# Fitting a nanobody to a cupin domain

The site on this cupin domain-containing protein from Rhizobium leguminosarum mixes greasy side chains with exposed backbone and scattered charges. A binder has to cover the former without stranding the polar groups away from water. All structures and outcomes here are model predictions, not experimental measurements.

Target: MATALKVELASLRQGDGLTAAFEGRAHEAPVSFFEVDMKEGGSVPLHRHPYAELWIVADGEVAFTVDGESGPARIGEVVIVPAGIAHCFQNTGRGRLQMTCIHASDTFITEWL

Starting nanobody: QVQLVESGGGLVQPGGSLRLSCAASGSDFSKKPYGWYRQAPGKQRELVAHINTEDYTFYADSVKGRFTISRDNAKNTVYLQMNSLKPEDTAVYYCNEYPPVTRGFPDFDAFGDTSWGQGTQVTVSS

Numbering is sequential along each chain, not an antibody scheme. Substitutions are made in the nanobody, and each design is compared with the incumbent, the best so far.

## 1. Positions 108 and 111

With asparagine in place of Phe108 and lysine in place of Phe111, the design is far less likely to bind, by the model. In the starting nanobody, these CDR3 rings cover a largely nonpolar patch: Phe108 meets target Thr19, Phe34, Val36, Met38 and Val44, while Phe111 meets Ser43, Val44, Pro45 and Trp112. No reliable pose remains, plausibly because polar replacements suit that surface poorly.

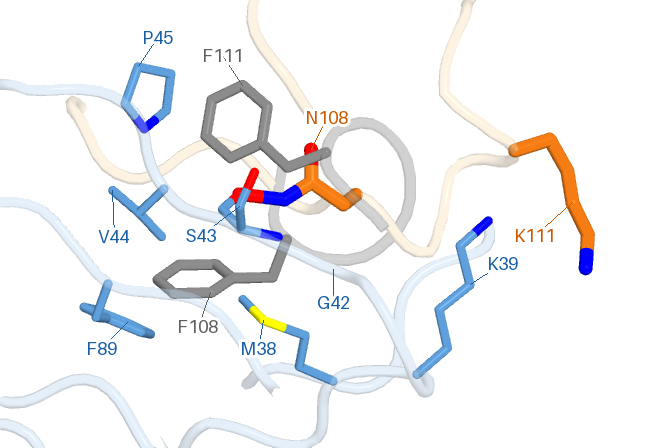
Asparagine at 108 and lysine at 111 near target Met38, Val44 and Pro45, with old side chains gray, new ones orange and target residues blue. Only one of the repeated predictions is pictured each time, with dashes for its possible hydrogen bonds; a bond that most other predictions lack is treated as absent in the text.

## 2. Position 103

Glycine in place of Arg103 leaves the ranking essentially unchanged. Either CDR3 residue only grazes target Trp112. Neighboring Gly104 gains a backbone hydrogen bond to target Thr110, but the incumbent stays.

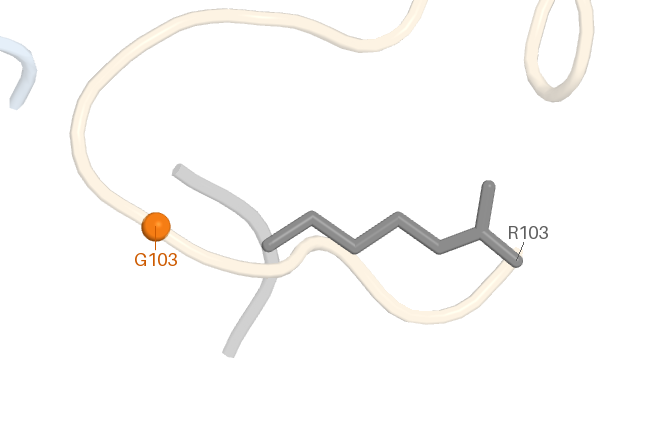
Glycine in place of Arg103, with no target residue near enough to draw.

## 3. Position 113

Tyrosine in place of Asp113 is expected to hurt greatly. The CDR3 aspartate forms a salt bridge with target Lys39, which tyrosine hardly reaches. Framework Trp116 also loses its hydrogen bond to the backbone of target Gly41, so the ring may disturb its surroundings.

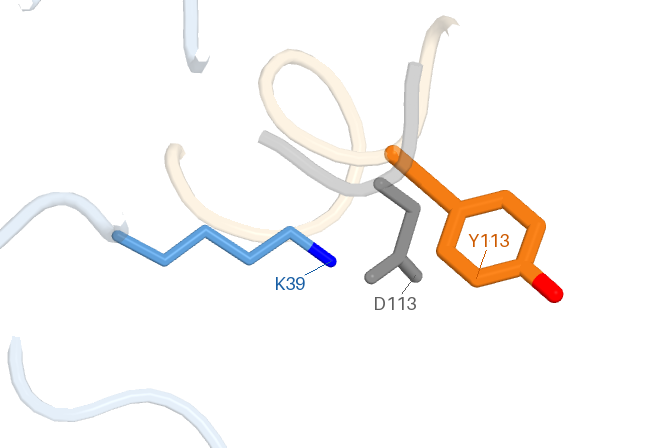
Tyrosine in place of Asp113, beside target Lys39.

## 4. Positions 52 and 58

Tyrosine in place of Asn52, with threonine in place of Phe58, ranks far lower. In CDR2, Asn52 hydrogen-bonds to the backbone of target Leu113, and Phe58 rests against target Leu46, Thr65, Gly68 and Ala86. The variant has no dependable pose; crowding at 52 or lost coverage at 58 could be responsible.

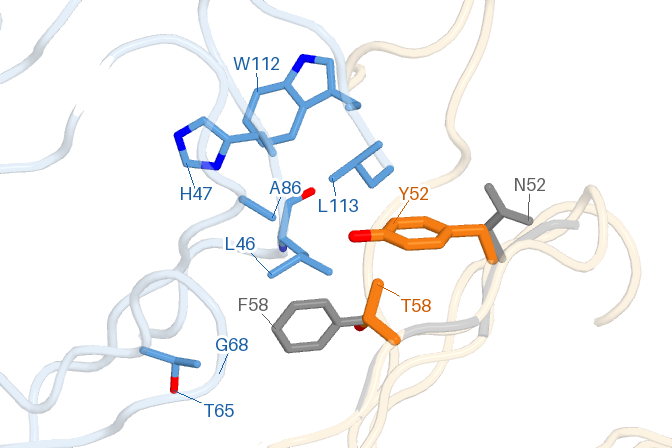
Tyrosine at 52 and threonine at 58, laid onto the incumbent's pose near target Leu46, Ala86 and Leu113.

## 5. Positions 96 and 98

Serine in place of Asn96 and isoleucine in place of Tyr98 are predicted to diminish binding. Position 96 gives up a faint contact with target Ser43, while isoleucine still touches target Pro45 as tyrosine does. Binder Trp116 again loses its bond to target Gly41, hinting at an indirect cost of these CDR3 changes.

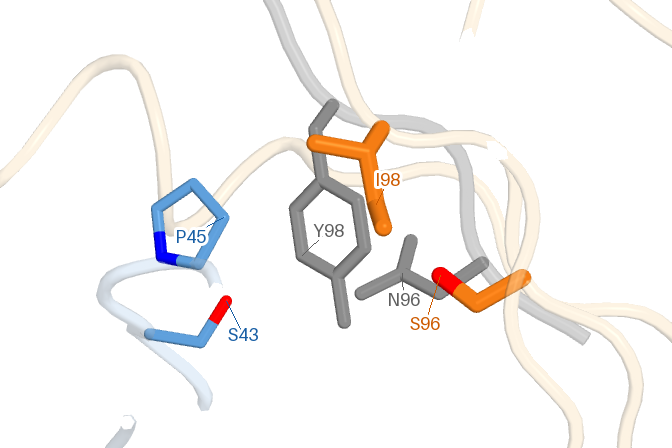
Serine at 96 and isoleucine at 98, with target Ser43 and Pro45.

## 6. Positions 105 and 112

Glutamate in place of Phe105, with aspartate in place of Gly112, ranks higher and becomes the incumbent. CDR3 position 105 surrenders its packing against target Gln14, Phe34 and Phe108. Aspartate at 112, where glycine only skims the surface, hydrogen-bonds to the backbone of target Lys39 and forms a salt bridge with target Arg96. That charge match may outweigh the lost packing, though neither substitution is tested alone.

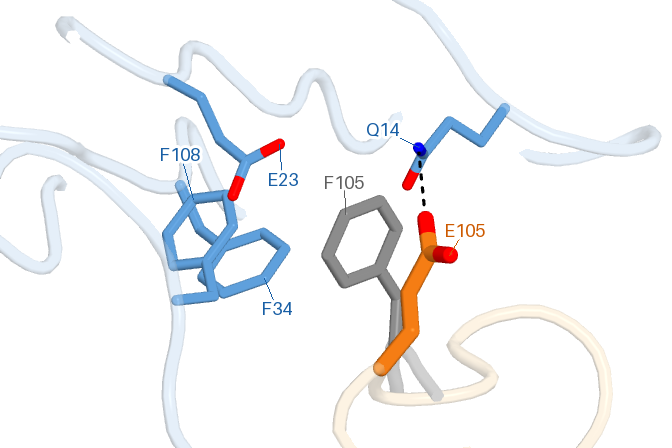
Glutamate in place of Phe105, near target Gln14, Glu23, Phe34 and Phe108.

## 7. Position 103

On the new incumbent, glycine in place of Arg103 is expected to hurt severely. The arginine has no lasting target contact, yet no reliable pose survives its removal. Contacts do not explain this, and design 2 shows that the effect depends on the surrounding sequence.

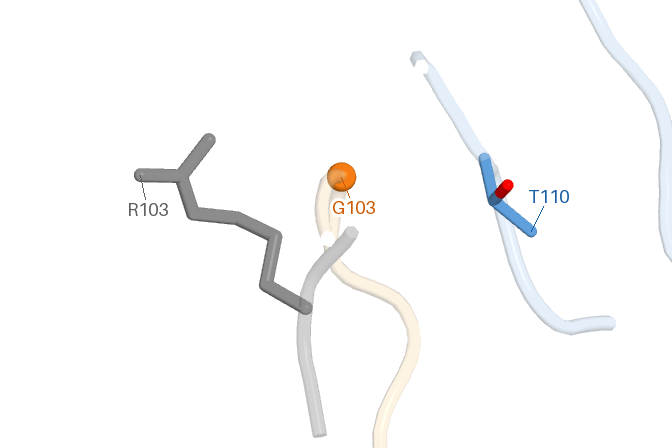
Glycine in place of Arg103, near target Thr110.

## 8. Position 113

Serine in place of Asp113 ranks about level, and the incumbent stays. Here the aspartate merely brushes target Lys39, and serine makes no steady contact. With Asp112 now engaging that lysine, the charge at 113 may be dispensable.

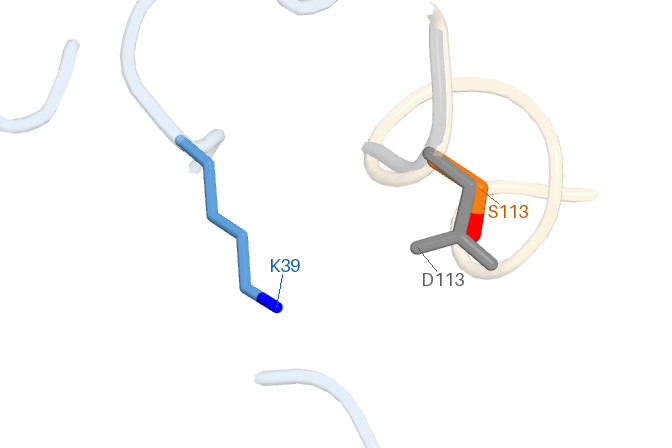
Serine in place of Asp113, beside target Lys39.

## 9. Positions 58 and 108

The model finds binding much less likely with threonine in place of Phe58 and histidine in place of Phe108. The incumbent's rings cover separate patches, around target Leu46 and Phe34 respectively, and the variant finds no settled pose. Threonine is smaller and histidine more polar, so either could weaken hydrophobic packing.

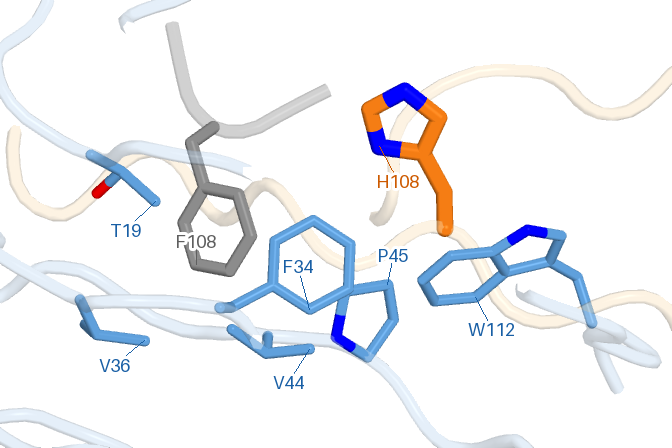
Histidine in place of Phe108, laid onto the incumbent's pose among target Thr19, Phe34, Val36 and Val44.

## 10. Positions 52 and 58

Tyrosine in place of Asn52, with lysine in place of Phe58, is predicted to diminish binding sharply. As in design 4, no trustworthy pose replaces the contacts with target Leu113 and the Leu46 patch. Both designs carry Tyr52 and lack Phe58, so the causes remain entangled.

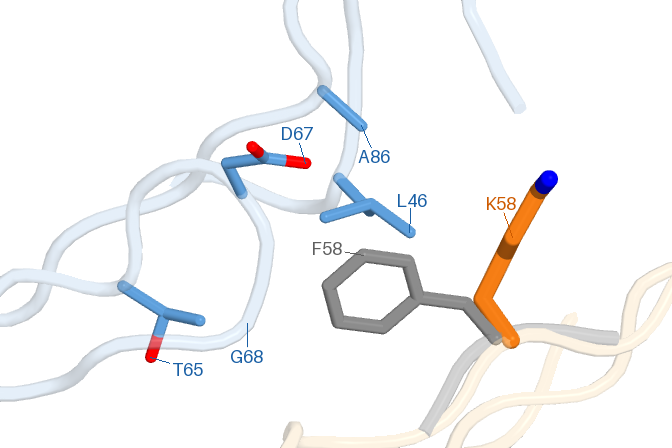
Lysine in place of Phe58, laid onto the incumbent's pose near target Leu46, Asp67 and Ala86.

## 11. Positions 56 and 59

Isoleucine in place of Tyr56 and glycine in place of Tyr59 rank far lower. Tyr56 lies against target Leu46 and Leu113, whereas Tyr59 scarcely meets target Gly68. The pose becomes uncertain, perhaps through lost packing at 56 or a loosened CDR2 backbone at 59.

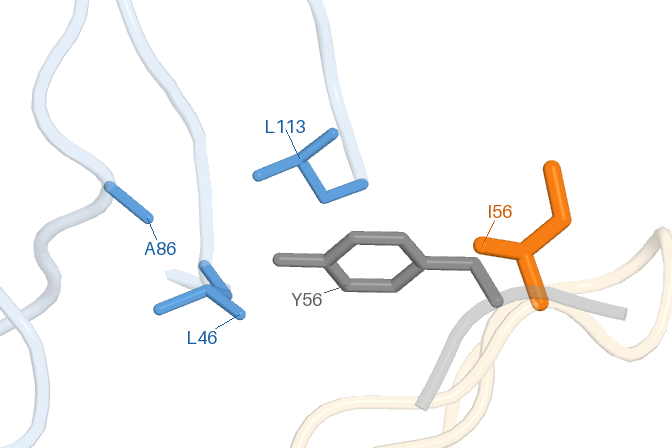
Isoleucine in place of Tyr56, with target Leu46, Ala86 and Leu113.

## 12. Position 33

Phenylalanine in place of Pro33 is predicted to boost binding and is carried forward. The CDR1 proline has no steady contact, but the ring reaches target Pro45, Trp112 and Leu113, probably burying unused nonpolar surface. Binder Tyr37 and Asn96 gain hydrogen bonds to target Gln90 and Ser43, and binder His50 switches its bond from the backbone of target Leu113 to that of Leu46.

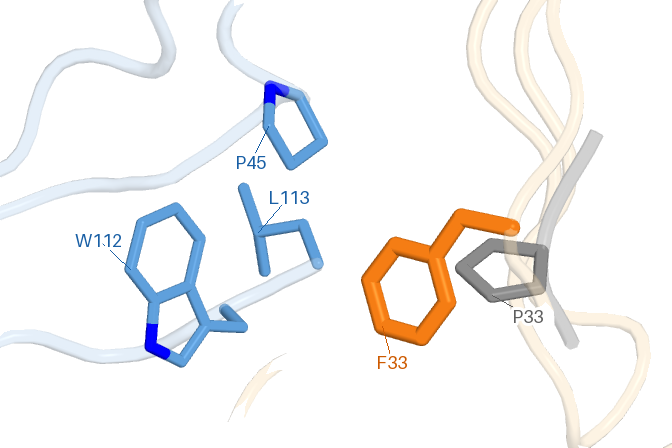
Phenylalanine in place of Pro33, against target Pro45, Trp112 and Leu113.

## 13. Positions 108 and 112

Isoleucine in place of Phe108, with methionine in place of Asp112, is expected to hurt. Isoleucine keeps target Thr19 and Phe34 but loses Val44, Phe89 and a backbone hydrogen bond to Gln14. Methionine touches target Met38 while forfeiting the bonds to Lys39 and Arg96. Hydrophobicity alone seems a poor replacement for shape and charge.

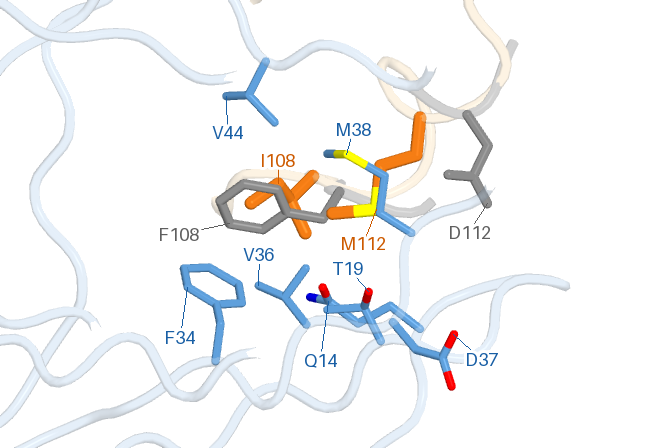
Isoleucine at 108 and methionine at 112, with target Thr19, Phe34, Met38 and Val44.

## 14. Positions 103 and 104

Glycine in place of Arg103, with asparagine in place of Gly104, is more likely to bind, by the model, and becomes the incumbent. Neither old residue holds a steady contact. Now the Gly103 backbone hydrogen-bonds to target Trp112, and Asn104 packs against target Phe108 and Ile109 while hydrogen-bonding with Thr110. Binder Asp112 loses its salt bridge to target Arg96. Since glycine alone gives no gain in earlier backgrounds, the benefit may need the asparagine or the pair.

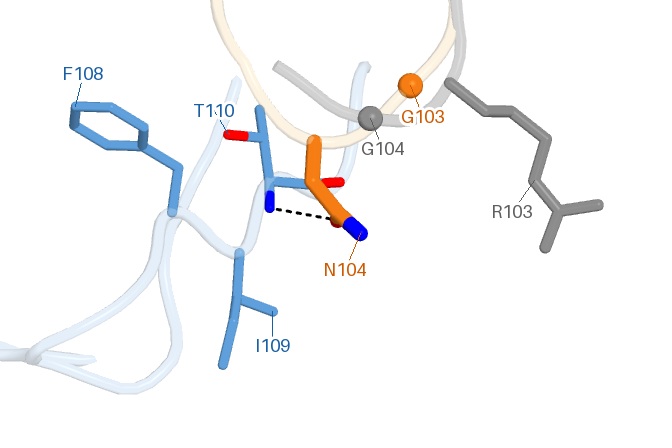
Glycine at 103 and asparagine at 104, beside target Phe108, Ile109 and Thr110.

## 15. Positions 58 and 107

Tyrosine in place of Phe58, with phenylalanine in place of Asp107, ranks far lower. Tyrosine preserves the packing and adds a hydrogen bond to the backbone of target Gly68. CDR3 position 107 goes from grazing target Gln14 to no steady contact, and binder Phe108 and Asp109 lose target Phe89 and Gly15. An exposed ring may unsettle the loop, but the tyrosine cannot be cleared.

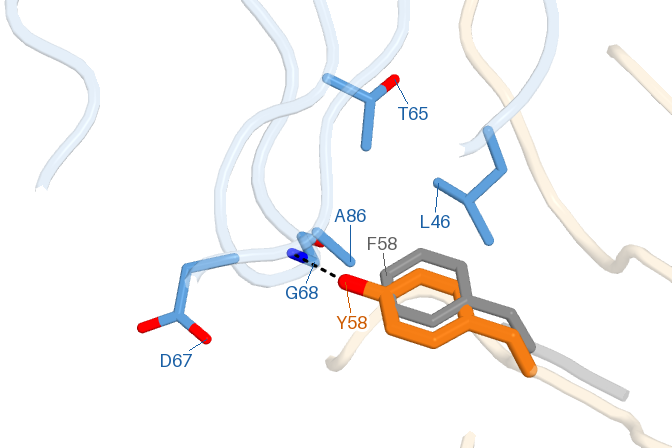
Tyrosine in place of Phe58, near target Leu46, Gly68 and Ala86.

## 16. Positions 33 and 98

Leucine in place of Phe33 and arginine in place of Tyr98 are predicted to diminish binding. Leucine touches target Pro45 instead of Trp112 and Leu113. Arginine keeps target Pro45 and hydrogen-bonds to Ser43 but loses Val44. The new bond apparently does not repay the lost aromatic coverage.

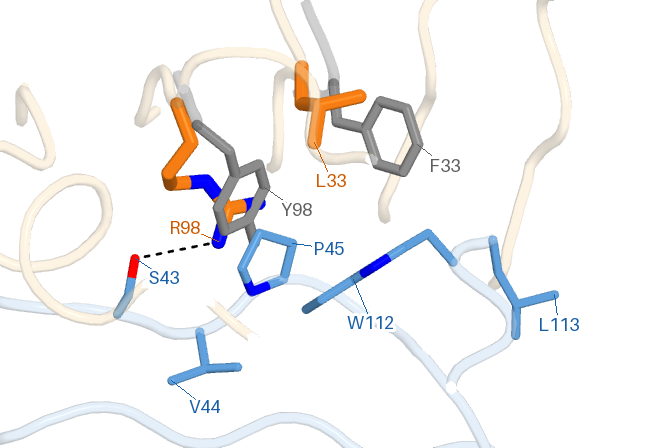
Leucine at 33 and arginine at 98, with target Ser43, Val44, Pro45, Trp112 and Leu113.

## What this target wants

Design 14 is the overall best, carrying Phe33, Gly103, Asn104, Glu105 and Asp112. It ranks far above the start, with a confidently predicted interface.

Final nanobody: QVQLVESGGGLVQPGGSLRLSCAASGSDFSKKFYGWYRQAPGKQRELVAHINTEDYTFYADSVKGRFTISRDNAKNTVYLQMNSLKPEDTAVYYCNEYPPVTGNEPDFDAFDDTSWGQGTQVTVSS

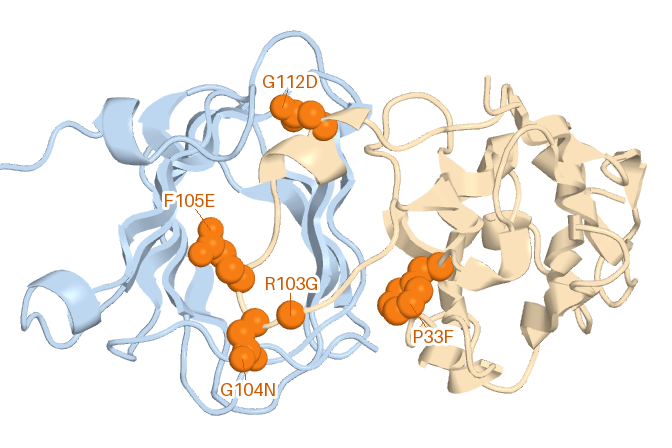
The final complex, with the target pale blue, the binder pale orange and side chains that differ from the start as orange spheres.

The predictions favor aromatic side chains over the nonpolar patches: binder Phe108 against target Phe34 and Val44, Phe111 and Tyr98 around target Pro45, Phe33 and Tyr56 at target Leu113, and Phe58 over target Leu46. Only Phe33 is isolated by a single substitution.

Around these, they favor compact polar residues that reach target backbone: binder Asn52 at Leu113, Asn104 at Thr110 alongside binder Gly103, and Asp112 at Lys39, introduced together with Glu105. They argue against swapping the contact rings for smaller or polar residues, placing bulky rings at binder positions 52, 107 or 113, and assuming that a residue without target contacts is free to change.